# Mutating a minibinder against a response regulator

The target was a response regulator, possibly a single domain of it.

Target sequence: MKTTMQQQDIALKVMIIDDDEFQIEFVSELLSELGIDQIISASGGQSGLNIFDKTQKKPDLLICDIQMPDIDGFEFMRALGERNYQGGVILMSGQGAKVLYTASLVAQLSRQNFLGTIEKPMQKTDLEKAIAQLLNP

Starting minibinder: QKKKSKEELVEAIKELLKEKLKEFEEDFEEDDVDEFDPQEDIQELFQQVMKDLKDYLGTDDEEEIQDLIFEVAREIAYSD

Structure prediction before any mutation:
Amino acid sequence: MKTTMQQQDIALKVMIIDDDEFQIEFVSELLSELGIDQIISASGGQSGLNIFDKTQKKPDLLICDIQMPDIDGFEFMRALGERNYQGGVILMSGQGAKVLYTASLVAQLSRQNFLGTIEKPMQKTDLEKAIAQLLNP
Amino acid sequence: QKKKSKEELVEAIKELLKEKLKEFEEDFEEDDVDEFDPQEDIQELFQQVMKDLKDYLGTDDEEEIQDLIFEVAREIAYSD
Repeated sequence: MKTTMQQQDIALKVMIIDDDEFQIEFVSELLSELGIDQIISASGGQSGLNIFDKTQKKPDLLICDIQMPDIDGFEFMRALGERNYQGGVILMSGQGAKVLYTASLVAQLSRQNFLGTIEKPMQKTDLEKAIAQLLNP
Repeated sequence: QKKKSKEELVEAIKELLKEKLKEFEEDFEEDDVDEFDPQEDIQELFQQVMKDLKDYLGTDDEEEIQDLIFEVAREIAYSD
């Protein structure tokens, strides 16, 4: 973002929702490598919604794990729709046509800007592609 | 006009979504994954499913239909 992707001098805020703290830290490091330093995180679906509701400046990009014990990523995306979230959404841990198809359908139902699914472990290029889609839809 | 049961609606939605999933899977596997844009296909599917289900129900209560589509989509996502 800060390098080749940041053409409009935009500071991105990213939120990470994953019940695995290692994954939160791993994705945070990748974001930092891209020059993104406005990062918030939550260790579960309900915690994520609570933090989202309390955050005045909503994130520009939300990266959410699909399999979480309390609220899964599909349920989370629907909850974002109820909150009129306007940013981009990435779901993690999804692979293959079936997950991409069903997540895309849920995104359509929830009027979400769904940027796709990413298999773990996430790579820097996955984030670069998603951010490029976010900035140039 | 006879109202369809929830179970009948769920089955109709499941059959339709699974049929479209097969088409989606064939395009996904045969096309370059990096160039595949599922959102355009999904938009057409969603409009068709909503129209068919409104006709099936004899109503325009989209909220209930969308809730059922959401639940069926999740069921499909987690299925083997």

All structures and changes in binding described here came from computation, not experiment.

## 1. Q39→A

Once Q39→A was made in the binder's second helix, the predicted interaction stayed about as strong as in the starting design, which remained the template. The glutamine had hydrogen-bonded to the backbone of target F114, whereas alanine only grazed target Q108. That hydrogen bond apparently contributed little.

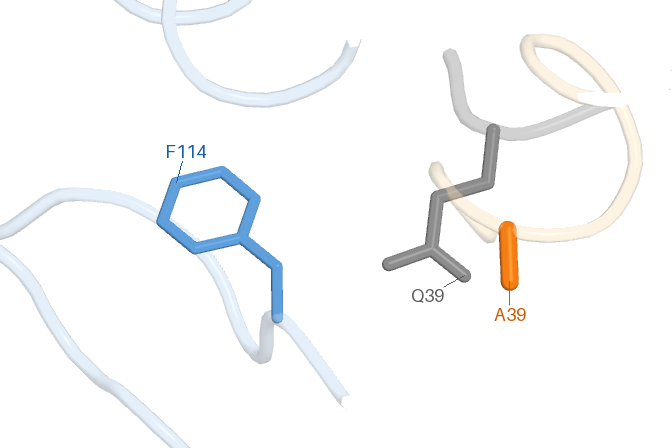
Q39→A near target F114, with the old side chain in gray, the new one in orange and target residues in blue. Throughout, dashed lines are the polar contacts of just the one model drawn; some don't hold up in repeat predictions, and the text doesn't count them.

## 2. S79→W

Relative to the template, S79→W greatly weakened the predicted association and was discarded. The serine, in the binder's C-terminal loop, had made a backbone hydrogen bond to target K98; tryptophan found no stable contact. Binder Y78 reached target Q67, but the first helix lost contacts with target A97 and L105, suggesting that the bulky ring disturbed the binder's seating.

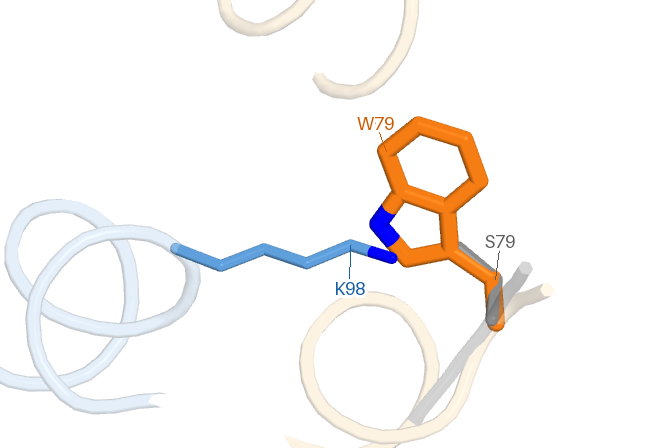
S79→W beside target K98.

## 3. F24→L

When F24→L was modeled in the first helix, the complex was strongly destabilized, and the template kept phenylalanine. Its ring had spanned target A97, L100 and Y101, while leucine reached only Y101. Binder F28, I76 and A77 also lost contacts, although F36 and Y78 gained some. Leucine is hydrophobic too, but probably lacked the breadth to cover this patch.

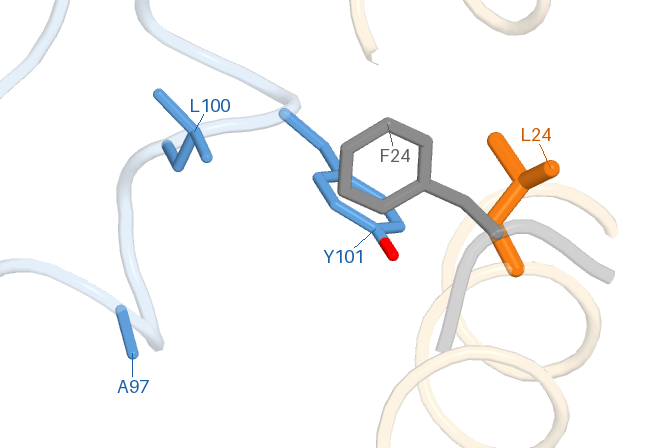
F24→L with target A97, L100 and Y101.

## 4. P38→Y

With P38→Y in the second helix, the predicted interaction was strengthened, and this candidate became the template. Proline had scarcely reached target L100, but tyrosine lay against it. Burying that leucine beneath an aromatic ring is the likely benefit, though removing proline may also have altered the local backbone.

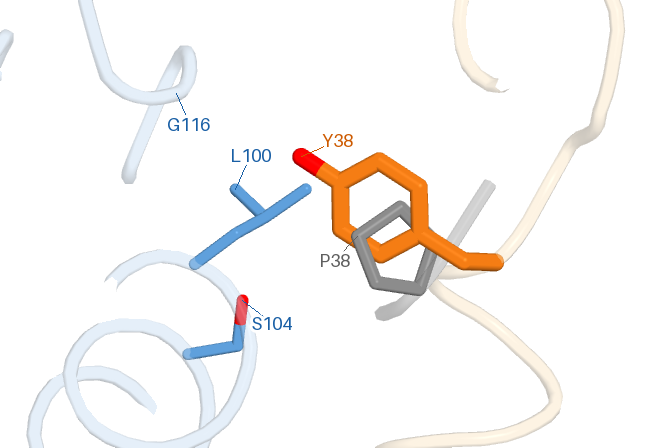
P38→Y with target L100, S104 and G116.

## 5. Q39→R

Compared with the new template, Q39→R left the predicted association essentially unchanged and was not retained. The glutamine now only brushed target F114. Arginine hydrogen-bonded to that residue's backbone and leaned on target L115, to no evident advantage. As with alanine, this second-helix position seemed to matter little.

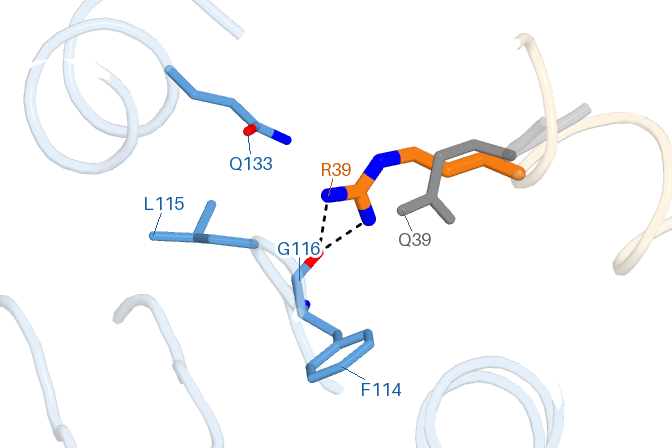
Q39→R with target F114, L115, G116 and Q133.

## 6. A77→Y

Modeling A77→Y in the third helix gave a much less stable complex, so alanine stayed. Its methyl group had sat against target F74 and T102. Tyrosine kept F74 and reached target I66, Q95 and V99, but left T102, and neighboring binder Y78 lost its hold on F74. Even a new salt bridge from binder D67 to target R78 did not compensate. The ring was probably too large for this snug site.

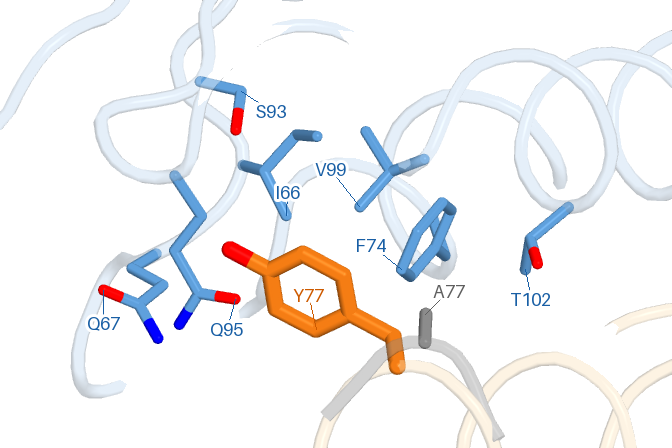
A77→Y with target I66, Q67, F74, S93, Q95, V99 and T102.

## 7. R74→K

After R74→K in the third helix, the predicted interaction was roughly preserved, and the template stood. Arginine had formed a salt bridge with target D72 and rested against target F74 and E75. Lysine paired with both acids and still touched F74, while binder D67 paired with target R78. Either positive side chain seemed to suit this acidic patch.

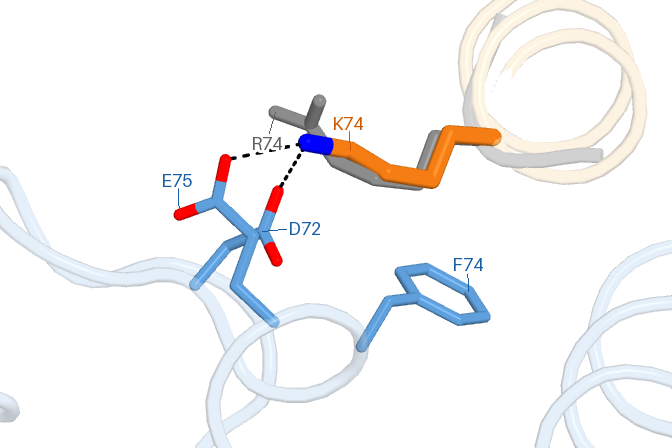
R74→K with target D72, F74 and E75.

## 8. A73→V

Relative to the template, A73→V strengthened the predicted association and was carried forward alongside Y38. In the third helix, alanine had touched only target T102; valine added target L105. Binder F70 also gained target L109, and binder D67 bridged to target R78, while binder I76 and Y78 each gave up a contact. The two extra methyl groups plausibly filled spare room against the hydrophobic face of the target helix.

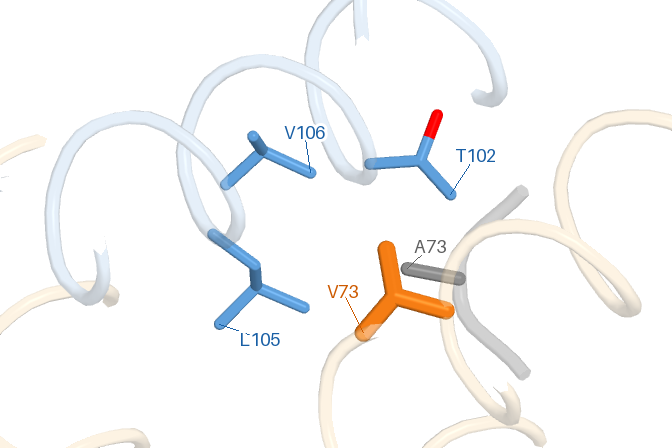
A73→V with target T102, L105 and V106.

## 9. R74→K

When R74→K was modeled again, now with V73 present, the complex was again largely unaffected, and arginine was kept. Lysine maintained the salt bridge to target D72 and the contact with target F74, and turned the contact with E75 into a second ion pair. The shared charge probably mattered more than the exact pairing.

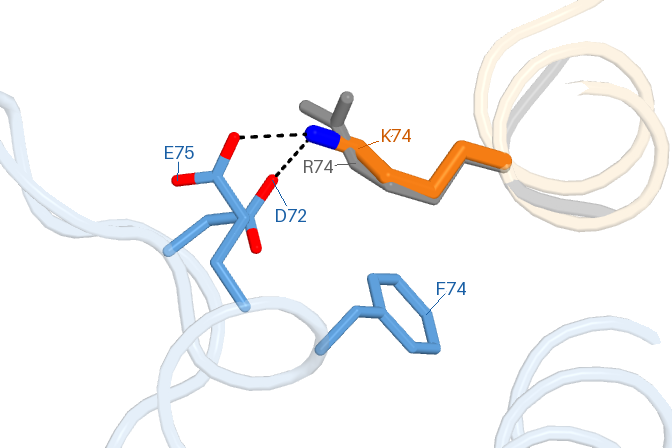
R74→K in the V73 template, with target D72, F74 and E75.

## 10. L21→F

Once L21→F was introduced in the first helix, the predicted interaction was severely undermined, and the candidate was dropped. Leucine had nestled against target K98 and Y101. Phenylalanine left K98 and lay across Y101, T102 and L105. Binder L17, Y38 and F46 picked up contacts, but the L17 backbone hydrogen bond to target Y101 disappeared, as did contacts from binder K20 to Y101 and from F24 to target A97. The larger ring seems to have upset the fit around Y101.

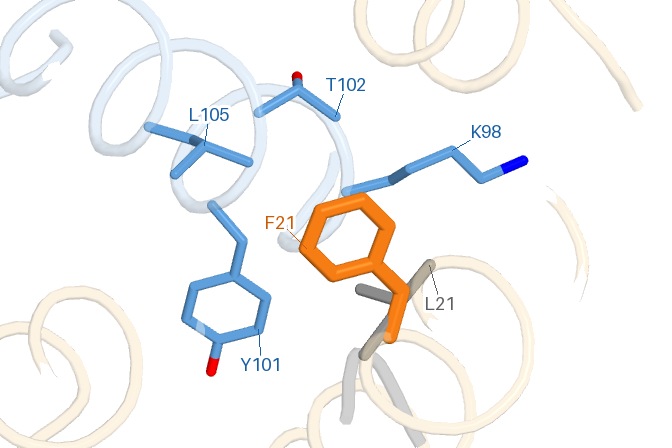
L21→F with target K98, Y101, T102 and L105.

## 11. Q43→K

Against the template, Q43→K made little difference to the predicted association and was not adopted. Both side chains extended from the second helix to rest on target Q108. With a neutral partner, the added charge presumably had little to offer.

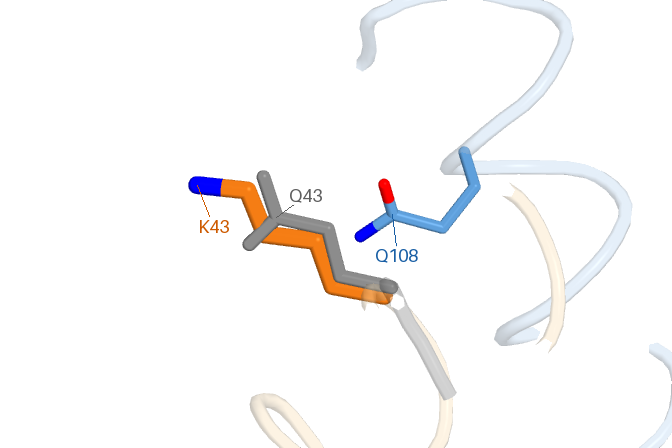
Q43→K beside target Q108.

## 12. Q66→K

With Q66→K modeled in the third helix, the complex was about as stable as before, and the template was unchanged. Lysine kept the glutamine's contact with target L109 but brought a positive charge close to target R111. Any repulsion was apparently mild, perhaps because both flexible side chains could reach solvent.

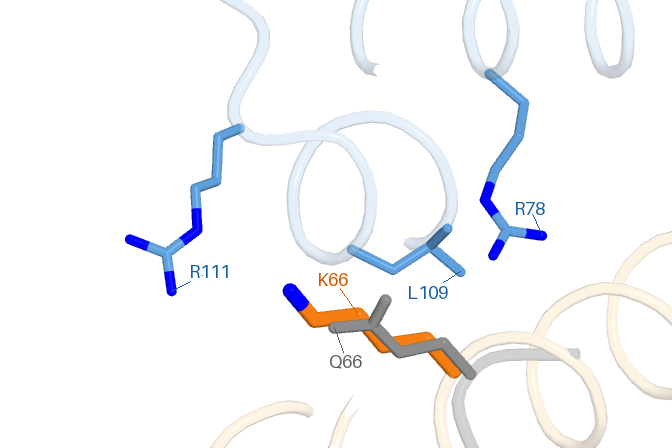
Q66→K with target R78, L109 and R111.

## 13. V33→L

Once V33→L was made, the predicted interaction remained comparable, and valine stayed. From the loop between the binder's first two helices, both residues merely skimmed target L100. The extra carbon created no substantial new contact.

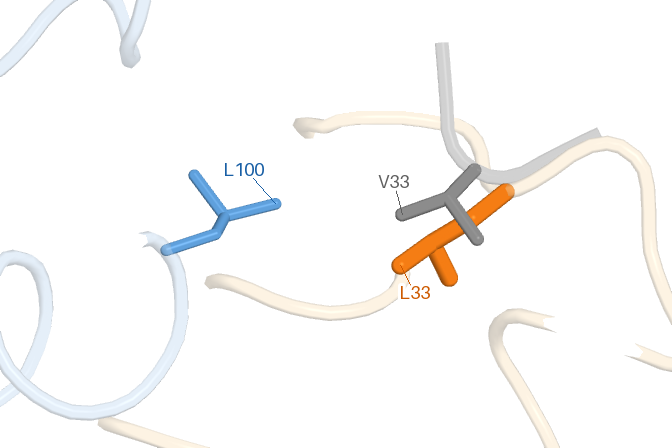
V33→L near target L100.

## 14. F28→Y

Relative to the template, F28→Y did not appreciably alter the predicted association and was set aside. The first-helix phenylalanine had touched target A97, and tyrosine extended this to target G96 and L100. Binder Y78 gained a contact with target D72, while binder K20 lost one with target Y101. Either aromatic ring appeared adequate here.

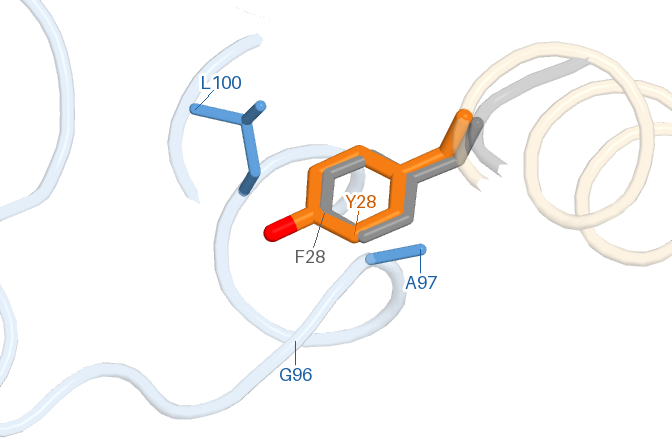
F28→Y with target G96, A97 and L100.

## 15. Q66→E

When Q66→E was modeled, the stability of the complex hardly changed, so glutamine remained. Glutamate still lay against target L109 and formed a salt bridge with target R111, as did binder E62. Since lysine had fared similarly, charge seemed unimportant here. Exposed ion pairs often gain little over interactions with water.

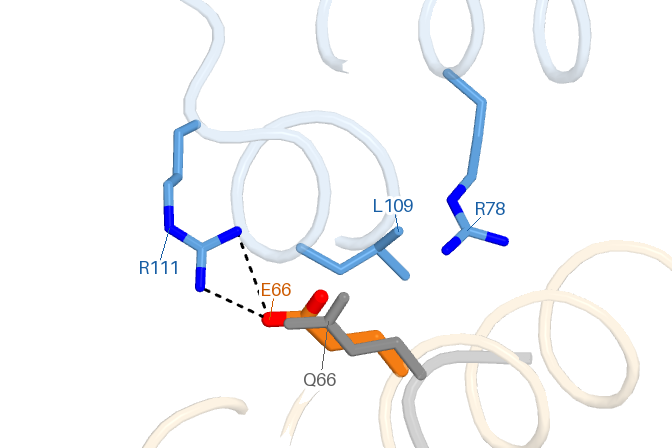
Q66→E with target R78, L109 and R111.

## 16. L21→N

With L21→N in place, the predicted interaction was greatly weakened, and leucine was kept. Asparagine still touched target K98 and Y101, added V99, and hydrogen-bonded to T102 and the backbones of K98, L100 and Y101. Binder D41 and L17 gained contacts too, yet the L17 backbone bond to target Y101 was lost, and binder I42 and Q43 came away from target L105 and Q108. Burying an amide is costly, and together with the phenylalanine result this suggested that the site needs both leucine's shape and its nonpolar character.

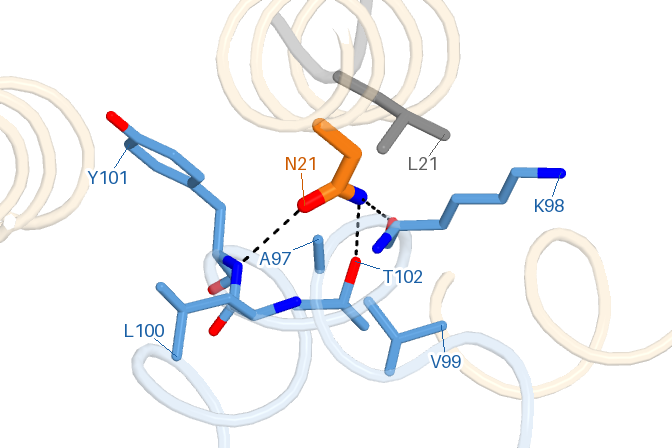
L21→N, with the old binder superposed on the new pose, among target A97, K98, V99, L100, Y101 and T102.

## 17. F24→A

Compared with the template, F24→A sharply weakened the predicted association and was rejected. Like leucine earlier, alanine held only target Y101, giving up A97 and L100. Binder L17 lost its backbone hydrogen bond to Y101, and small gains at binder V73, R74 and I76 did not make up for it. Both substitutions pointed to a need for the broad aromatic ring.

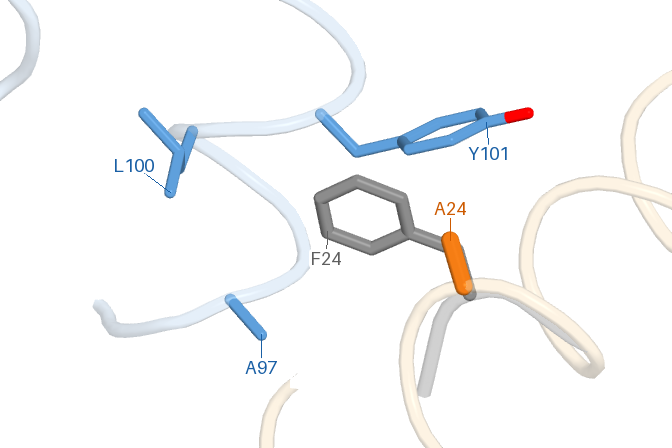
F24→A with target A97, L100 and Y101.

## What this target wants from a binder

The best design carried P38→Y and A73→V. It was predicted to bind far better than the starting design, with a confidently modeled interface.

Final sequence: QKKKSKEELVEAIKELLKEKLKEFEEDFEEDDVDEFDYQEDIQELFQQVMKDLKDYLGTDDEEEIQDLIFEVVREIAYSD

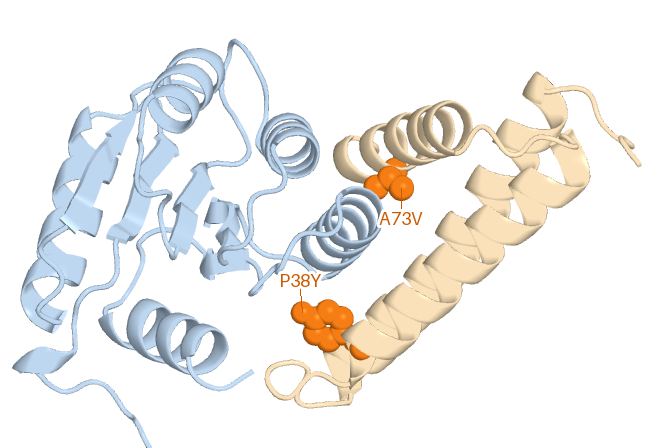
The final complex, with the target in pale blue, the binder in pale orange and side chains that differ from the start as orange spheres.

The predictions favored close, nonpolar coverage of the target helix running from A97 to L109. On the binder, that meant leucine at 21 against target K98 and Y101, phenylalanine at 24 across A97, L100 and Y101, tyrosine at 38 over L100, and valine at 73 against T102 and L105. Binder 77 did best with its small alanine, and 79 with serine, whose backbone bonded to target K98. Binder I42, L45, F46 and F70 extended the modeled hydrophobic surface but were never mutated.

Elsewhere the predictions were more permissive. Binder 74 accepted arginine or lysine opposite target D72 and E75, and 28 accepted phenylalanine or tyrosine. Changes at 33, 39, 43 and 66 made little difference, even when they added hydrogen bonds or salt bridges.

The predictions argued against shrinking F24, making 21 bulkier or polar, and putting large rings at 77 or 79. Added bulk was favored where a small residue had left hydrophobic target surface within reach, as at 38 and 73.